# Editing a minibinder against an OmpA domain protein

The target was an OmpA domain protein from Gammaproteobacteria.

Target sequence: MQNYTRYLCSLLLVLLLTACQSLPQGFSPQQVRVLQQEGFEPLGEDWVLNLSVLILFGFDEASLNQQSQQEVQRLGRTLLDIGIDKIRIEGHADTIGDPGYNLQLSQQRADAVGREIEAAGMQPSAIQAQGMGSAFPVASNDTLEGRAQNRRVTLIVTP

Starting binder sequence: MSDLEFVRRFKDRLKEIYDEYKERGETEVLELVLGDVNDILGGKEHYESNLRKVKSDLEEYGESGEVDPDVMEEILEAFDEVLEELEQ

A model of the two together, with the target as the first chain:
């Protein structure tokens, strides 16, 4: 008879532990579907979208072209429509040229994207834009192609 | 100062070549090089040495990839032409 009491206590502990471990802390299914449609990929609890500097800025150092302004604003409105109202924006550079300038340029590029997200309606206090310089390469800095891949702006949304 | 002017003039020539080839869709290599040139121009020093590295990397890219040889030749000729103009 005492064995049943121990089973019941153990079942309650397992149920409590399972419930704690299974608590949803991420984005809703609707939010995930839209993030995937927009090209975001999961990275831990965050969702990440890499945008090419070439596509965003063309041949300008830190001024978005008109098509990119419209696309970033559309993305910002889409995020707000599904209840995602904060964003982190990282500018990334390659290693050619001056490291101090590349840090500043990466900040300017992150800020430019942040201004378009703000123009879409996101509150300025909810937008964190930071230049990362060349600290986090995703490809070789020894080739034209690798440097182009490292020149990117990363959009990060967190539940 | 003449090194900075070299990179600026080279960029201007690259943009002219880009405009010539953009309707043909043969601009990928120009986009890669212009990206590097923009980063060089943002710096404060080493303009020519960085541009010569980009030229060397471009030559290697042309050996291994499918690049329109006319576009490659125009880029390399633009490099030499701008250098000659500044040396006079």

All structures and outcomes described here were computed, and none was measured in an experiment.

## Round 1: L58->F

Predicted binding was stronger with L58->F, in the binder's third helix, and this variant became the baseline. The leucine had rested against target L144, whereas the larger phenylalanine only grazed it. The new contacts lay elsewhere: binder K11 formed a hydrogen bond to the backbone of target F59, and binder K53 and V54 settled against target I96. The ring may therefore have helped indirectly, by adjusting how the helices sat on the target.

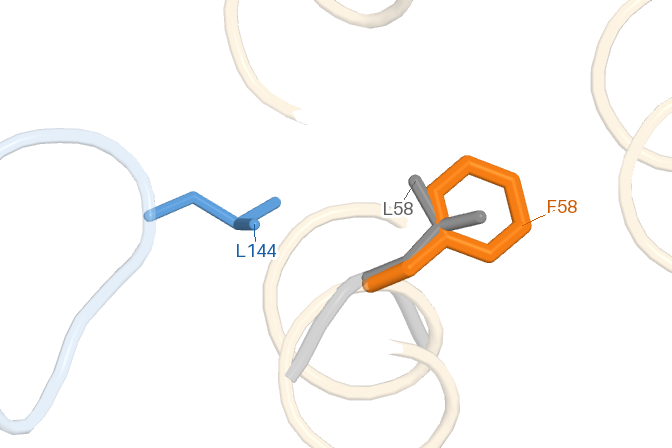
L58->F beside target L144, with the old side chain in gray, the new one in orange and target residues in blue. In every panel, a dashed line is a polar contact in that particular model; a bond that most other predictions lack is treated as absent in the text.

## Round 2: G62->A

G62->A, also in the third helix, left predicted affinity essentially unchanged and was not kept. Neither residue made a lasting contact with the target, although binder N38 now leaned on target E61. Alanine generally suits a helix better than glycine does, but that brought no evident benefit here.

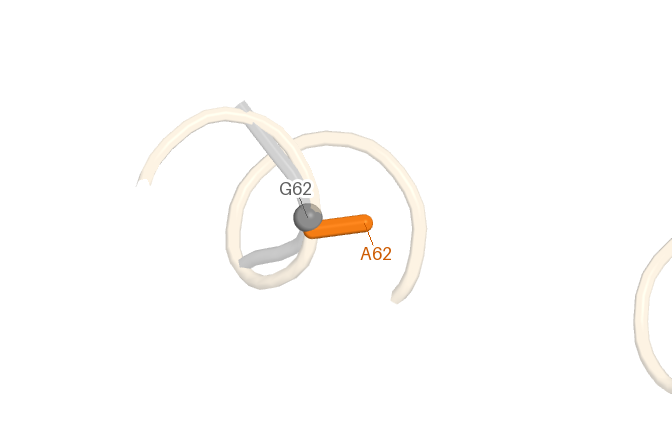
G62->A, with no target residue near enough to be drawn.

## Round 3: S49->E

With S49->E, the binder was about as likely to bind as the baseline, by the model, and serine stayed. This third-helix position had no consistent contact with the target before or after the edit, so the added negative charge apparently had no partner to attract or repel.

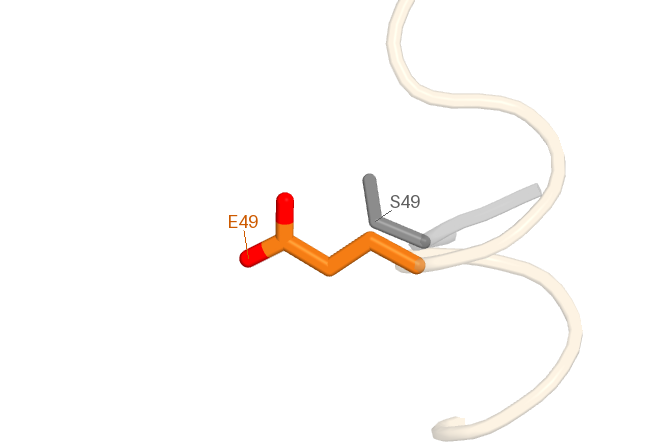
S49->E, which had no target residue within drawing distance.

## Round 4: V29->I

Predicted binding held steady after V29->I in the second helix, and the edit was set aside. Valine only brushed target L144, and isoleucine did the same. An extra carbon can help when it fills a gap against a hydrophobic neighbor, but this one produced no closer fit.

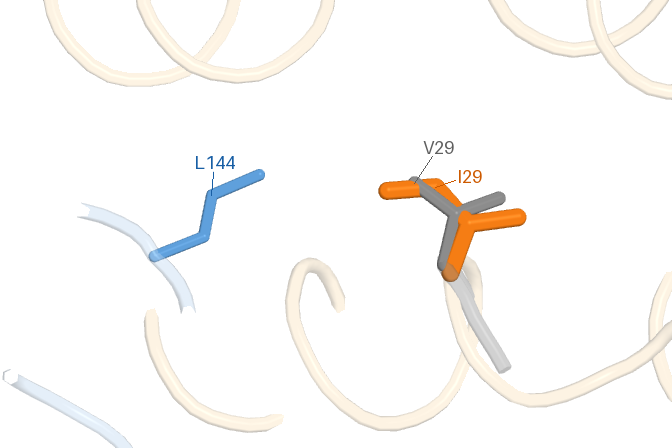
V29->I near target L144.

## Round 5: Y18->R

The first-helix edit Y18->R made little difference to predicted affinity, so the baseline kept its tyrosine. Both side chains lay against target F59, while binder V54 lost its contact with target I96 in the variant. Arginine has a long aliphatic stem and a flat guanidinium group, either of which can lie on an aromatic ring. That may be why it could stand in for tyrosine.

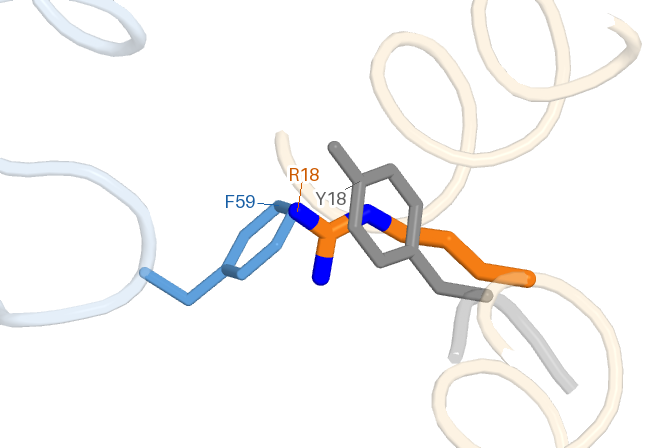
Y18->R next to target F59.

## Round 6: D36->K

Predicted affinity fell sharply with D36->K, in the second helix, and the edit was rejected. The aspartate had formed salt bridges with target R147 and R151 and had fitted against target I96 and R147, despite the nearby negative charge of target D94.

The model could not place the lysine variant reliably, so its contacts were unknown. Most likely, reversing the charge replaced attraction to the arginines with repulsion, for which any pairing with target D94 was too little compensation.

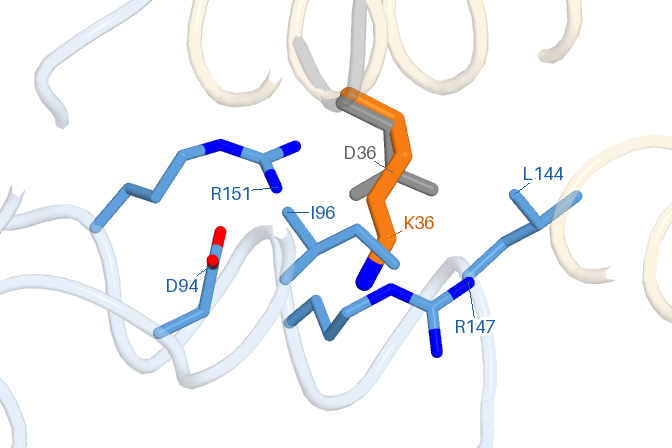
D36->K, with the variant laid onto the earlier design's pose, among target D94, I96, L144, R147 and R151.

## Round 7: G42->I

G42->I, in the second helix, left the binder neither more nor less likely to bind, by the model, and was not adopted. Glycine had scarcely reached target E61 and Y101, while isoleucine pressed against target E61 and L105. However, binder N38 lost its hydrogen bond to the backbone of target F59. The added packing and the lost bond may have offset each other.

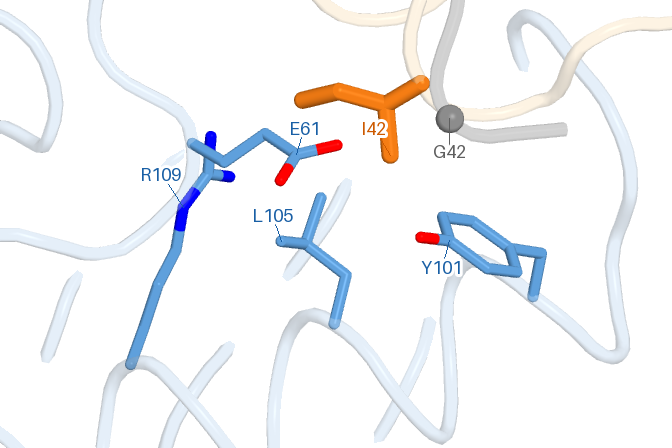
G42->I with target E61, Y101, L105 and R109.

## Round 8: G42->S

Predicted binding was about the same with G42->S at that position, and glycine remained. Serine made only glancing contact with target E61, Y101 and L105, and binder V54 slipped away from target I96. With both a small polar residue and a branched hydrophobic one tolerated, the site seemed to have room to spare and little preference.

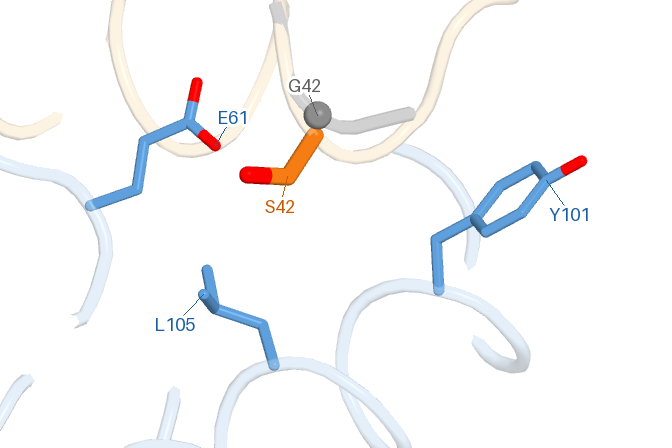
G42->S with target E61, Y101 and L105.

## Round 9: E31->T

There was no appreciable shift in predicted affinity for E31->T, another second-helix edit, and it was not carried forward. In the baseline, the glutamate rested on target L54, and threonine touched both L54 and F59 of the target. These neighbors are hydrophobic, which suggested that the position contributed through its carbon atoms and did not need a negative charge.

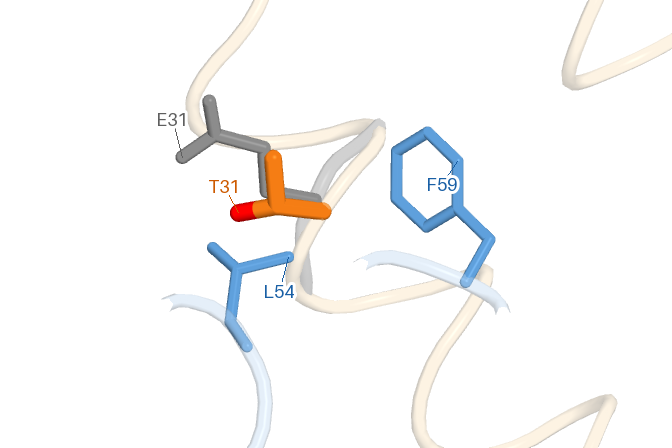
E31->T beside target L54 and F59.

## Round 10: L34->Y

L34->Y, in the second helix, left predicted binding much as it was, and leucine was retained. Tyrosine took over leucine's contact with target F59, and binder F58 closed in on target L144. Meanwhile, binder K11 and N38 lost their hydrogen bonds to the backbone of target F59, and binder L32 parted from target E145. The bulkier ring appeared to rearrange the interface for no net gain.

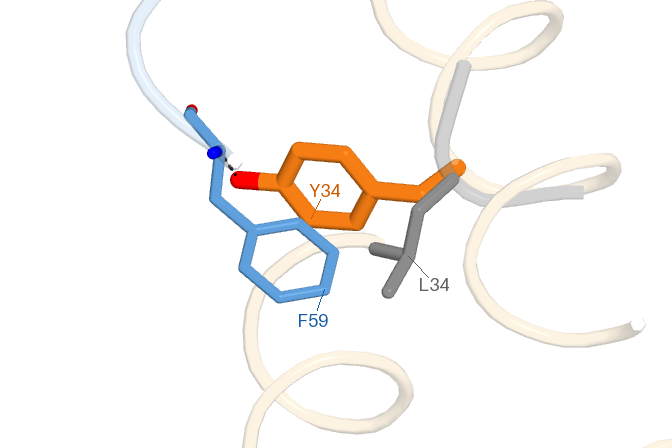
L34->Y against target F59.

## Round 11: N38->S

Predicted affinity rose with N38->S in the second helix, and the variant became the new baseline, still carrying F58. Asparagine and serine each formed a hydrogen bond to the backbone of target F59, so the contacts alone did not explain the gain. Possibly the shorter side chain made that bond with less crowding or less loss of freedom.

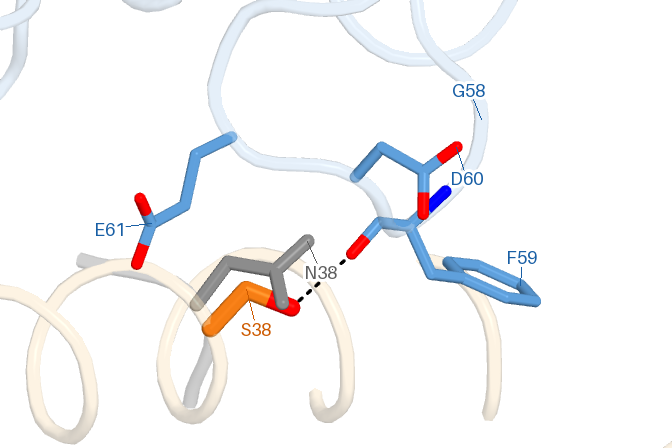
N38->S alongside target G58, F59, D60 and E61.

## Round 12: I40->W

By the model, I40->W in the second helix hardly altered how likely the design was to bind, and it was dropped. Tryptophan lay on target I96, as isoleucine had. Binder N50 gained a contact with that same target residue, while binder D36 and V54 lost theirs. The large ring seemed mainly to change which side chains surrounded it.

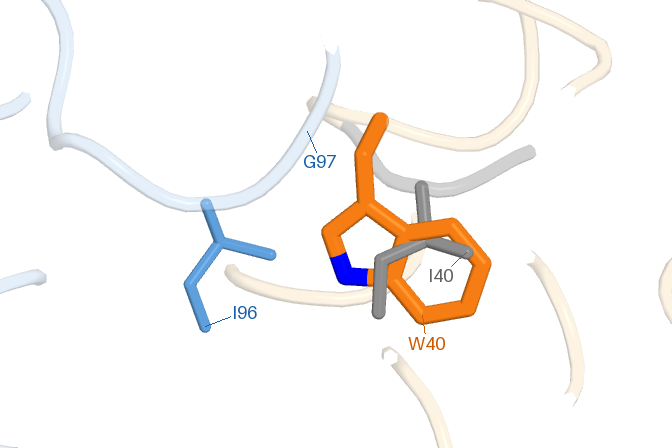
I40->W near target I96 and G97.

## Round 13: D36->H

Predicted binding was weaker with D36->H, so the aspartate stayed. Histidine formed hydrogen bonds to target R147 and R151 and nestled against both, as well as target L144, but the salt bridges were gone. Elsewhere, binder N50 gained contact with target I96, while binder V54 lost it and binder V33 left target L144.

Histidine is mostly uncharged at neutral pH. Taken with the larger loss for lysine, this suggested that the arginines favored a negative partner, accepted a neutral one less well and opposed a positive one.

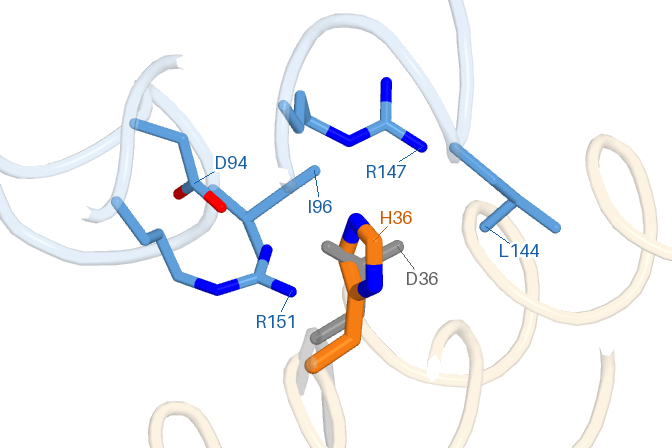
D36->H among target D94, I96, L144, R147 and R151.

## Round 14: K15->L/D39->T

The pair K15->L/D39->T made the design more likely to bind, by the model, and both edits entered the baseline. In the first helix, lysine had only skimmed target F59, whereas leucine sat firmly against it, a natural match for an aromatic ring.

In the second helix, D39 had formed a salt bridge with target R109 but also lay near the negative target D94. Threonine gave up both the bridge and the repulsion and rested on target I96, which binder D36 no longer touched. Better hydrophobic contact and relief of charge repulsion were both plausible causes. Neither edit was tested alone, so the gain could not be assigned to either.

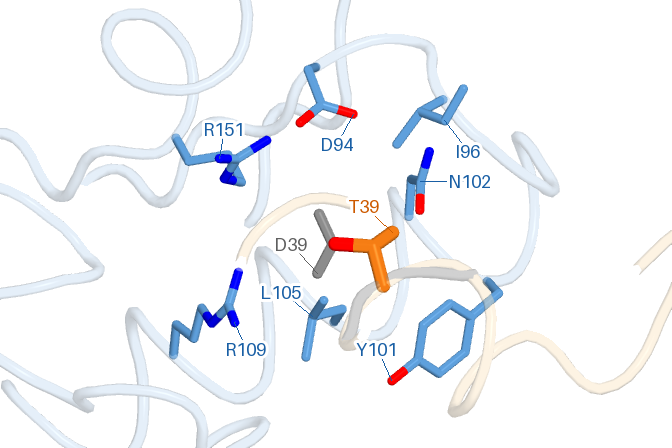
D39->T with target D94, I96, Y101, N102, L105, R109 and R151.

## Round 15: E31->R

E31->R made predicted binding far weaker and was discarded. In this baseline, the glutamate lay against target L54 and F59, but the arginine variant yielded no dependable binding arrangement to inspect. Threonine had been tolerated here in an earlier baseline, so loss of the negative charge was an unlikely cause by itself. Arginine's length or its positive charge may have suited this hydrophobic spot poorly.

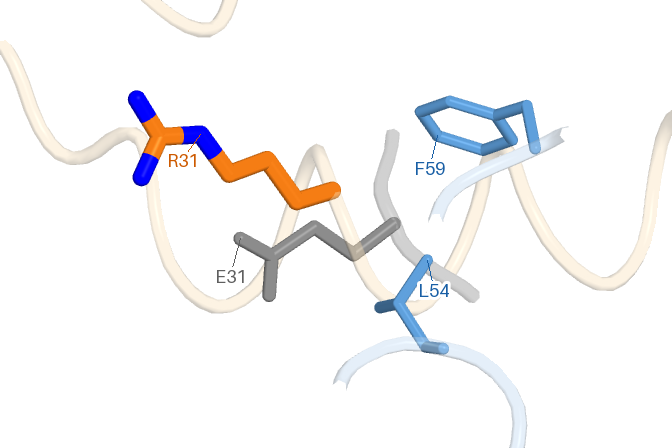
E31->R beside target L54 and F59.

## The final design

The best design overall carried K15->L/N38->S/D39->T/L58->F. Its predicted binding was far stronger than that of the starting binder, and its interface was modelled with confidence.

Final binder sequence: MSDLEFVRRFKDRLLEIYDEYKERGETEVLELVLGDVSTILGGKEHYESNLRKVKSDFEEYGESGEVDPDVMEEILEAFDEVLEELEQ

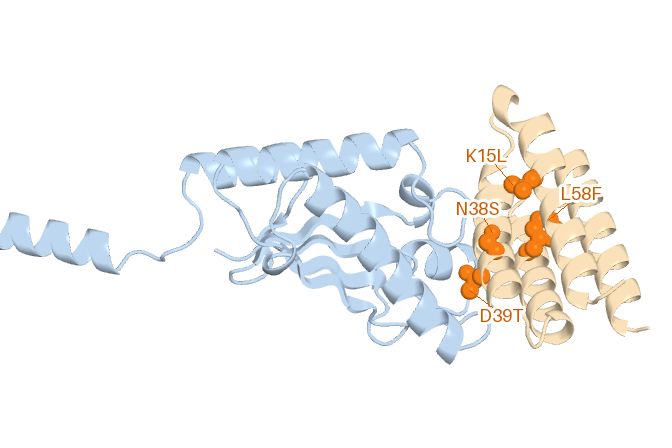
The whole final complex, with the target in pale blue, the binder in pale orange and the side chains that differ from the start as orange spheres.

## What this target wants from a binder

The predictions favored an acidic residue at binder position 36, facing target R147 and R151, with binder D57 also bridging to R147. Aspartate was not needed at binder position 39, near target D94, where threonine served in the improved pair.

Around these charges, the modelled interface relied on side chains with nonpolar surface. Binder L15, Y18, E31 and L34 covered the target's loop residue F59, whose backbone formed hydrogen bonds with binder K11 and S38. Binder T39, I40, K53 and V54 surrounded target I96, and binder L32, V33, D57 and Y61 met target L144. The model preferred the small polar serine to asparagine at binder position 38, and phenylalanine to leucine at 58, probably for an indirect reason.

The changes to avoid, according to the predictions, were lysine or histidine at binder position 36 and arginine at 31. Extra bulk at binder positions 29, 34, 40 and 42 brought no predicted gain, nor did the edits at 49 and 62, which lay clear of the target.